# A nanobody against a stress-response A/B barrel protein

The target was a stress-response A/B barrel domain-containing protein from Spirosomataceae, or possibly one domain of it: MAFACSPKEESQEVETEATSEANPITEPAEINPFIHHVYFYLNNPESKEDRDKLVEGLNKLAEVETIQAHYIGFPASTDREVIVKDYQVSWMCFFKNLEEEEMYQKDPIHLKFIEDYGHLWSTVKVYDSIGE

The starting binder was a 118-residue nanobody (VHH): QVQLVESGGGLVQAGGSLRLSCAASRSFSDILYLGWYRQAPGKQRELVADIRKSGKTGYADSVKGRFTIARDNAKNTAYLQMNSLKPEDTAVYYCNAIHKDYADEKLWGQGTQVTVSS

A model of the two together, with the target as the first chain:
Amino acid sequence: MAFACSPKEESQEVETEATSEANPITEPAEINPFIHHVYFYLNNPESKEDRDKLVEGLNKLAEVETIQAHYIGFPASTDREVIVKDYQVSWMCFFKNLEEEEMYQKDPIHLKFIEDYGHLWSTVKVYDSIGE
Amino acid sequence: QVQLVESGGGLVQAGGSLRLSCAASRSFSDILYLGWYRQAPGKQRELVADIRKSGKTGYADSVKGRFTIARDNAKNTAYLQMNSLKPEDTAVYYCNAIHKDYADEKLWGQGTQVTVSS
């Protein structure tokens, strides 16, 4: 007897939790998200173990309540001269606004992420933008 | 803004010792991570030793048993004690840190030269 362990599944599978996403009038979609995009440069750029450790940490960081959506990525197999591909891990987060990104920066989960995983990278490049 | 200043480098004979210092312009109690890196001519910068706010330390295999990292929160300074130095330890040594108020960036010092003569 096996069960699937997925965040989406446990919210919907066996209970009478009809309150999940059944609400079509909820809140408006955010129109002008704040985008926080971080490129990590590892101390050991060719280490799969270190990259996997960073991804482990980022998956925990993704639990910060103010994050609306997140993506973890790696350099794509593209090679036009303008393409930056010397980083190892891309961390892209969407927030409702700047205030909620600032809350993320101070969140205990974020501070613990830095303490536990900060030894993995030498530097980051950060691009903050706001949607039109 | 946090600034980091390294000192204590110099010329030393093989087998000798040096103590490097990294002084911070802001309170050390808010530094979540501090690392010592080194870069020899023609080589990539490598992590040598680090210390977390918790006091947990880490060392590169090439320096284990010879180098000790410590922090002194009262003086806003971290130290790298380097014993039994070898010519292979010759490099520019940099400290870097992550401060909780600027947690999405690593801050780098300007570096201090260590030269170990054989």

The site centered on a helical stretch of the target bearing nonpolar L111 and I114, acidic E115 and D116, and H110, G118 and H119. It extended to helical E101 and Q105, loop residues N43 and W121, and strand residues H36, S122, V124 and V126. Both chains are numbered sequentially, without an antibody numbering scheme.

Every structure and every change in binding was computed rather than measured. Each round made substitutions in the best design so far, the incumbent, and was judged against it. The starting nanobody could not be placed reliably on the target.

## CDR3 and the neighbors of target H119

In round 1, upon A103P, the complex was predicted to form more readily. The binder now took a defined position, with P103 in CDR3 resting against target Q105 and H110. Proline restricts the backbone and offers a compact nonpolar ring, so it may have both steadied the loop and supplied a packing surface. A103P was carried forward.

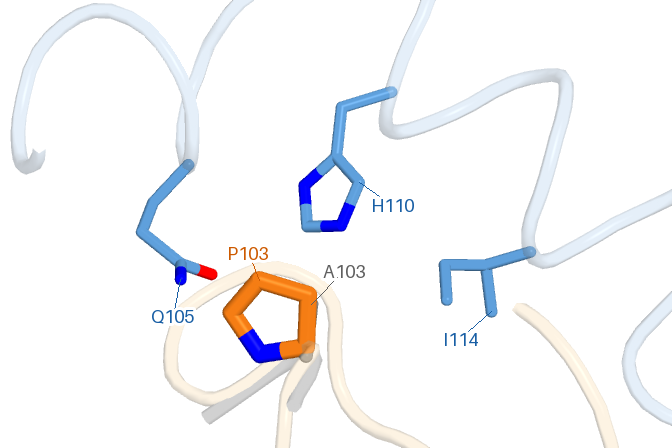
A103P is shown with target Q105, H110 and I114, the old side chain in gray, the new one in orange and the target residues in blue. Each close-up shows one of several predicted models, with close polar atoms joined by dashes; only those that persist from model to model count as bonds in the text.

Round 2 introduced Y33G and R52G, which greatly decreased the predicted affinity. Y33 in CDR1 had lain against target G118 and H119, while R52 in CDR2 had packed against target E115 and H119 and hydrogen-bonded to the latter. The variant had no dependable binding arrangement. Removing both side chains may have stripped the surface and loosened two loops, and the pair was dropped.

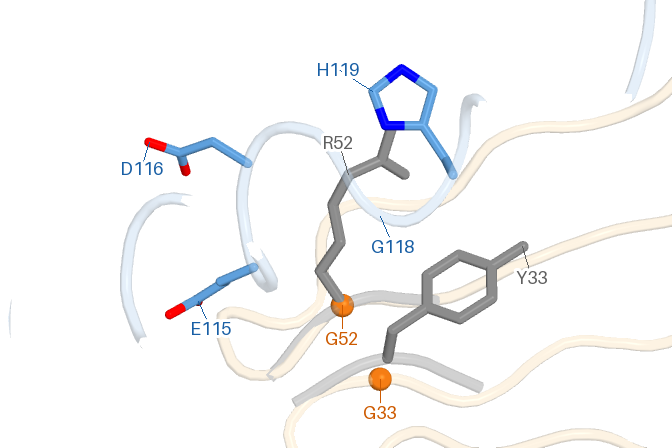
R52G and Y33G are overlaid on the earlier pose beside target E115, D116, G118 and H119.

The prediction for round 3 classed Y33S as affinity-enhancing. Where tyrosine had packed against target G118 and H119, serine only grazed them and I114. Binder L32 gained packing on target E115, and binder D50 on target H119, although the backbone of binder S54 lost a hydrogen bond to E115. The smaller residue perhaps let its neighbors settle against the helix. Y33S joined the incumbent.

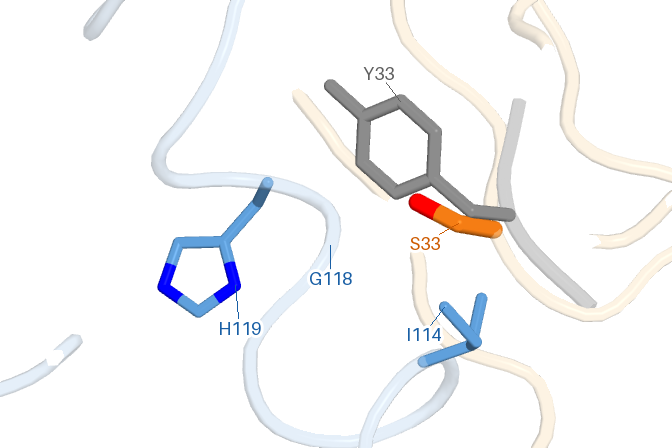
Y33S is shown with target I114, G118 and H119.

## The helix face and target W121

According to the model, L32Y with R52K in round 4 probably impaired recognition severely. L32 in CDR1 had covered target L111, I114 and E115, and binder R52 had leaned on target H119; afterward, no reliable pose emerged. Lysine kept the charge but lacked arginine's flat guanidinium group, while tyrosine added bulk. This round could not separate the two effects, and the incumbent stood.

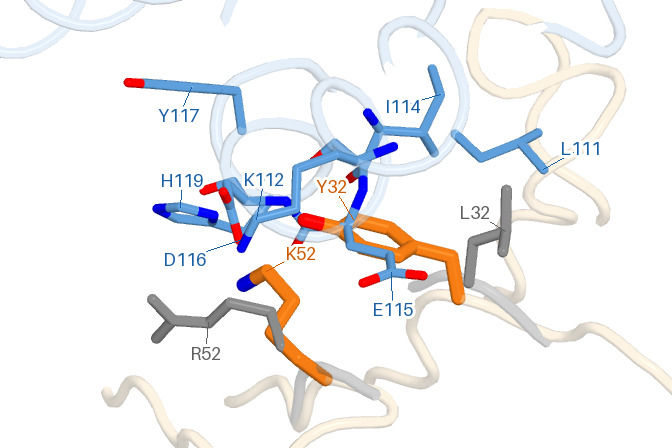
L32Y and R52K are overlaid on the earlier pose, with target residues including L111, I114, E115 and H119.

After K106Q in round 5, the expected affinity was far lower. K106 in CDR3 had hydrogen-bonded to the backbone of target G118 and W121 and packed against W121 and S122. With glutamine, the binder's placement became uncertain. Lysine's long reach and charged amino group suit backbone carbonyls near a helix end, a role that a shorter, neutral amide probably could not fill. K106 was retained.

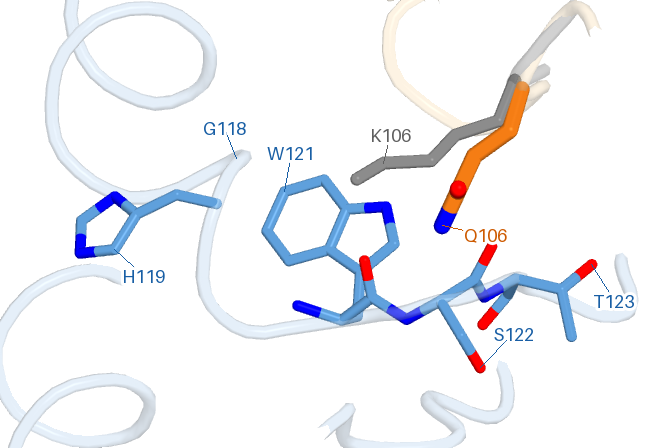
K106Q is overlaid on the earlier pose near target G118, W121 and S122.

Relative to the incumbent, the computed outcome for R52E with I98Y in round 6 was a large loss. Binder R52 had contacted target H119, and I98 in CDR3 had packed against target I114 and W121. The variant lacked a credible pose and was discarded. Glutamate may have been repelled by target E115 and D116, or the tyrosine may have been hard to accommodate in this design.

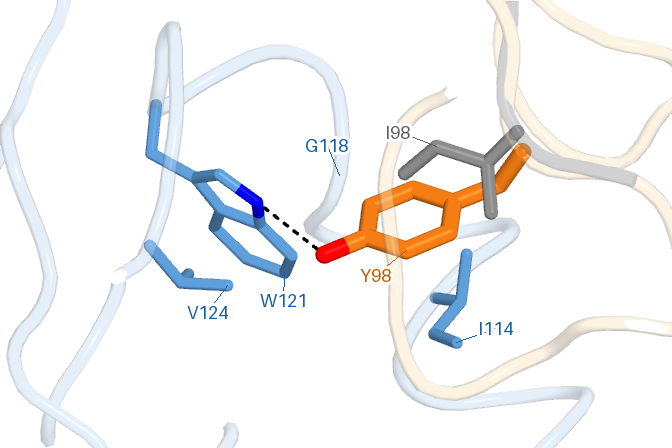
I98Y is shown with target I114, G118, W121 and V124.

Upon L32Y alone in round 7, the modelled complex formed far less readily. Leucine's packing against target L111, I114 and E115 gave way to an unresolved interface. The substitution was therefore sufficient to disrupt this incumbent, possibly because a rigid ring did not fit among the surrounding side chains. Leucine stayed.

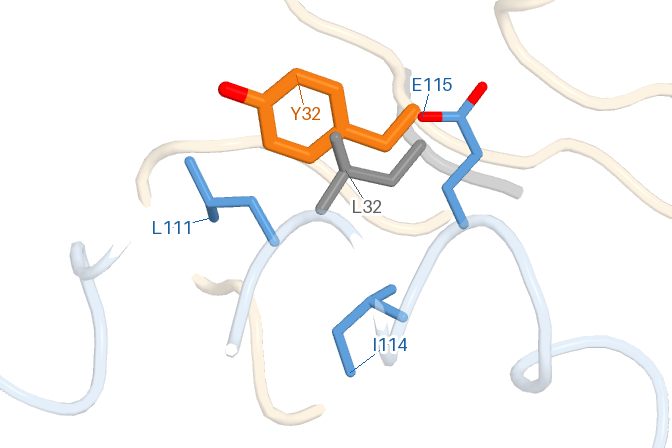
L32Y is shown with target L111, I114 and E115.

## The loops around target E115

Introducing R52N in round 8 increased the predicted affinity. Arginine had packed against target H119, whereas asparagine lay against target E115 and hydrogen-bonded to its backbone. Binder K106 lost its packing on target S122. A short amide can make a well-directed hydrogen bond while giving up little flexibility, which may explain the benefit. R52N was carried forward.

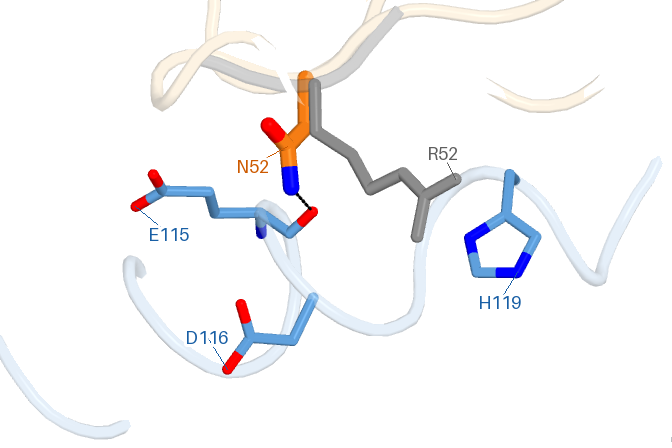
R52N is shown with target E115, D116 and H119.

Round 9 combined N52G and D104N, which the prediction marked as strongly affinity-reducing. The binder moved to a different pose. Its position 52 left target E115 and merely brushed target E63. Binder D104 had hydrogen-bonded to target Q105 while sitting near the like charge of target E101, but N104 made no consistent contact. Any relief of repulsion apparently failed to offset the lost interactions, and neither substitution was kept.

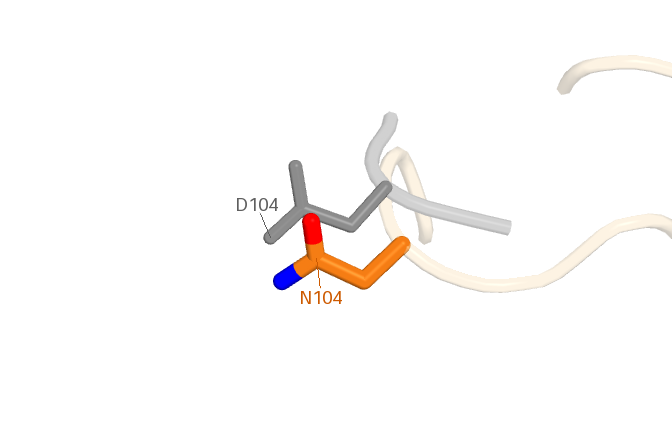
D104N is shown with the old binder laid onto the new pose, where no target residue is close enough to be drawn.

In the model, round 10's L32F and I98L probably weakened recognition greatly. Binder L32 had packed against target L111 and I114, and binder I98 against target I114 and W121; the variant could not be positioned with confidence. Both replacements were nonpolar, suggesting that shape mattered as well as hydrophobicity at one or both positions. The incumbent was unchanged.

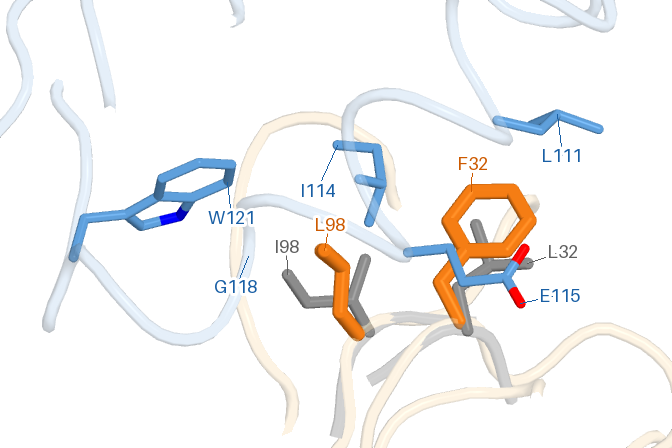
L32F and I98L are overlaid on the earlier pose near target L111, I114 and W121.

After S54N and P103S in round 11, the computed affinity was much lower. S54 in CDR2 had only skimmed target E115, while binder P103 had rested against target Q105 and H110. No trustworthy pose remained, and the pair was dropped. Losing the proline's rigidity would fit round 1 as an explanation, although a contribution from S54N could not be excluded.

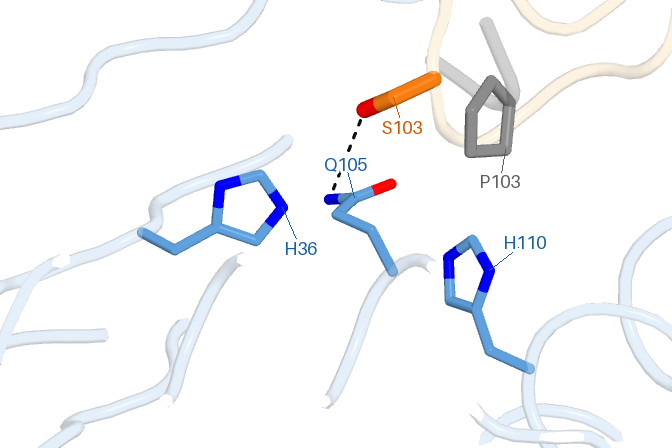
P103S is shown with target H36, Q105 and H110.

Against the incumbent, L32I in round 12 gave a large predicted loss. Isoleucine still packed against target L111 and I114, but binder I98 lost its contact with target W121. Branching closer to the backbone may have shifted the neighboring packing, though so modest a change in contacts did not fully explain the size of the loss. Leucine was kept.

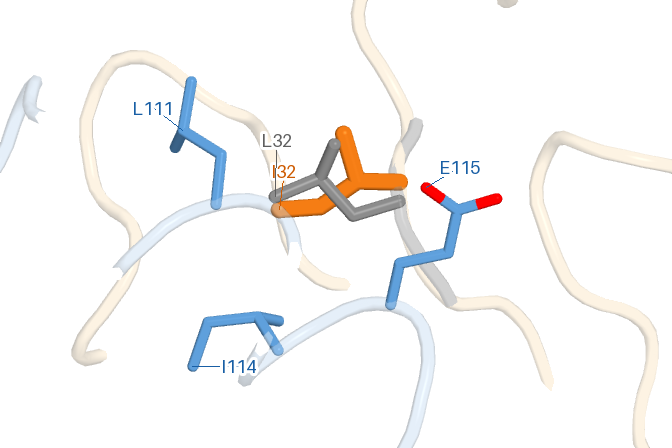
L32I is shown with target L111, I114 and E115.

## The surface from target L111 to H119

With D50S and K100A in round 13, the complex was expected to form more readily. D50 in CDR2 had packed against target H119, and K100 in CDR3 against target L111; their smaller replacements hardly reached those residues. Binder D104 lost both its proximity to target E101 and its hydrogen bond to target Q105. No new contact explained the gain, but removing two charged groups may have lowered the cost of shedding water at the interface. Both substitutions entered the incumbent.

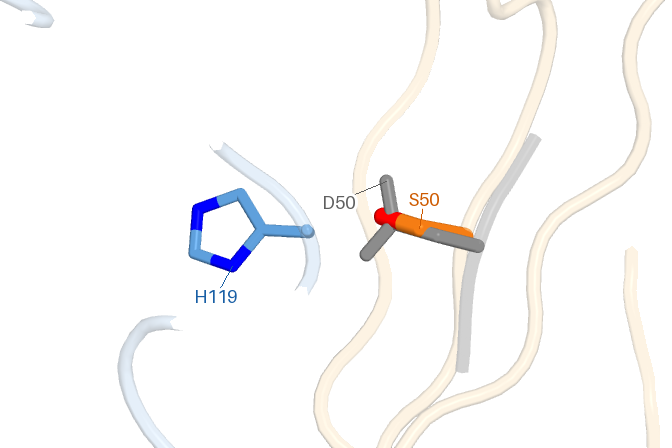
D50S is shown with target H119.

Introducing L32Q and S50R in round 14 sharply decreased the modelled affinity. Binder L32 had covered target L111 and I114, and binder S50 had lightly touched target H119. The variant found no convincing placement and was set aside. A polar amide may have suited the nonpolar patch poorly, and arginine may have crowded the histidine.

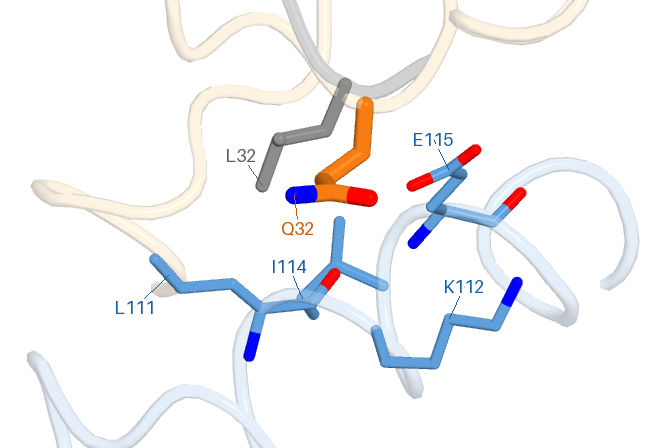
L32Q is overlaid on the earlier pose beside target L111, K112, I114 and E115.

Round 15 restored two starting residues through S33Y and N52R, a pair predicted to be strongly affinity-reducing. Tyrosine regained packing on target G118 and H119. Arginine still lay against target E115 but exchanged the hydrogen bond to its backbone for packing, a backbone hydrogen bond and a salt bridge with target D116. Binder D104 also gained packing on target Q105. These attractive-looking contacts did not explain the result, which nevertheless agreed with rounds 3 and 8. The binder kept S33 and N52.

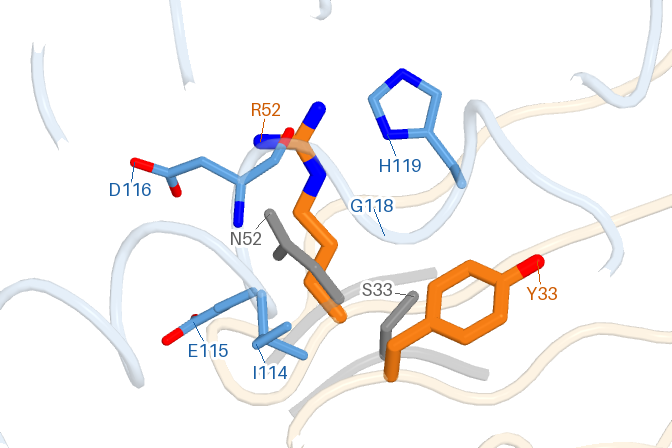
N52R and S33Y are shown with target I114, E115, D116, G118 and H119.

By the model's account, L32Y with I98Y in round 16 probably enhanced recognition. Y32 preserved leucine's packing on target L111 and I114, while Y98 kept target I114 but gave up W121. Binder S33 now packed against target G118, and binder framework residue Y37 against target S122. Binder P103 lost target H110, and binder D104 again approached target E101. Both tyrosines were carried forward.

Each tyrosine had appeared in a much poorer design before, Y32 in rounds 4 and 7 and Y98 in round 6. They may have fitted only as a pair, or the smaller residues since acquired at binder positions 50, 52 and 100 may have made room. No variant distinguished these explanations.

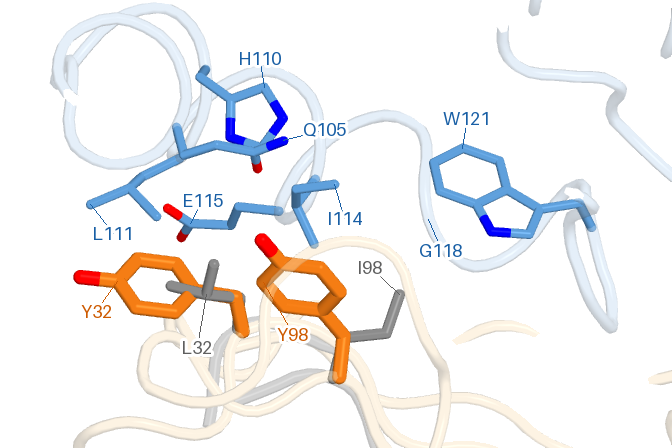
L32Y and I98Y are shown with target residues including L111, I114, G118 and W121.

After S50D and Y98Q in round 17, the predicted affinity was far lower. Binder S50 had made glancing contact with target H119, and binder Y98 had packed against target I114; the new interface could not be defined reliably. Glutamine removed an aromatic surface and aspartate restored a charge, and either could have contributed. The incumbent stood.

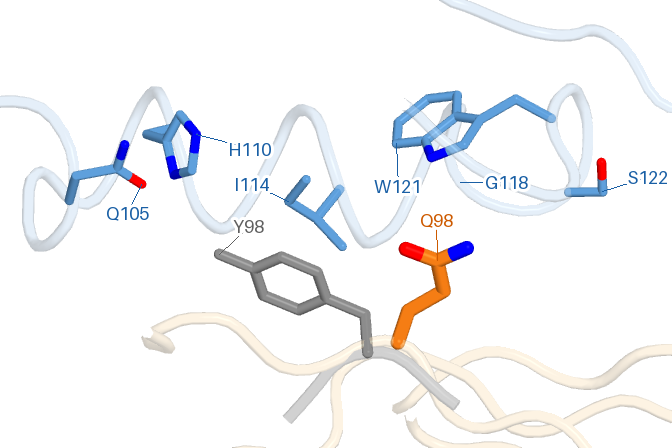
Y98Q is overlaid on the earlier pose near target I114, G118, W121 and S122.

Compared with the incumbent, N52V in round 18 was a large computed loss. Asparagine had packed against target E115 and hydrogen-bonded to its backbone, whereas the valine variant had no secure pose. Valine's branched, nonpolar side chain cannot make that bond, which suggested that this design depended on a polar contact there. N52 was retained.

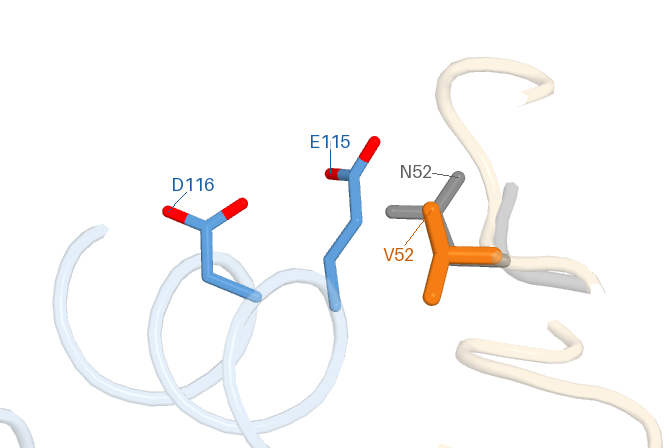
N52V is overlaid on the earlier pose beside target E115 and D116.

## The whole interface

The best design overall came from round 16 and was predicted to be far better than the start. It carried L32Y, Y33S, D50S, R52N, I98Y, K100A and A103P.

Its sequence was: QVQLVESGGGLVQAGGSLRLSCAASRSFSDIYSLGWYRQAPGKQRELVASINKSGKTGYADSVKGRFTIARDNAKNTAYLQMNSLKPEDTAVYYCNAYHADYPDEKLWGQGTQVTVSS

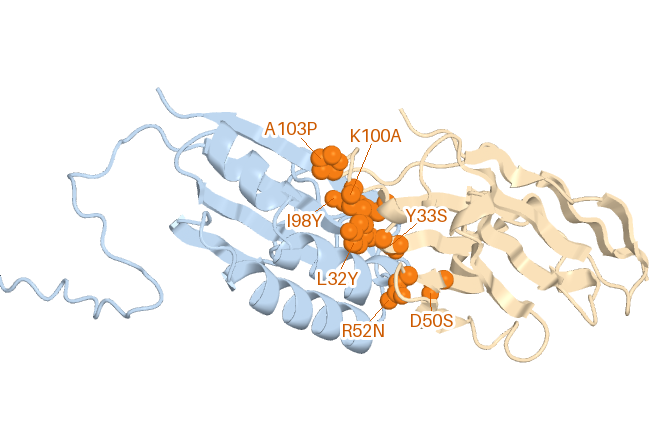
The final complex is shown with the target in pale blue, the binder in pale orange and the side chains that differ from the start as orange spheres.

The predictions favored a binder that covered target L111 and I114 with well-fitted nonpolar surface from positions 32 and 98, supplied first by leucine and isoleucine and later by two tyrosines. They also favored a small serine at 33 against target G118, asparagine at 52 bonding to the backbone of target E115, proline at 103 against target Q105, and lysine at 106 reaching the backbone of target G118 and W121. Small, uncharged residues at 50 and 100 were preferred as a pair.

Other contacts supported this core, though none was tested alone. Binder K53 and S54 engaged target E115, and binder D104 met target Q105 and V126 despite the nearby charge of target E101. In the binder's framework, Y37 and L47 contacted target N43, while Y37 and W108 contacted target S122.

The predictions argued against tyrosine at binder position 33, valine or arginine at 52, isoleucine at 32 and glutamine at 106. They also disfavored the combinations that put glycine at 52, put glutamine on the nonpolar patch or removed P103. Added bulk at 32 was favored only alongside tyrosine at 98 and small neighboring residues, so these positions are best chosen together.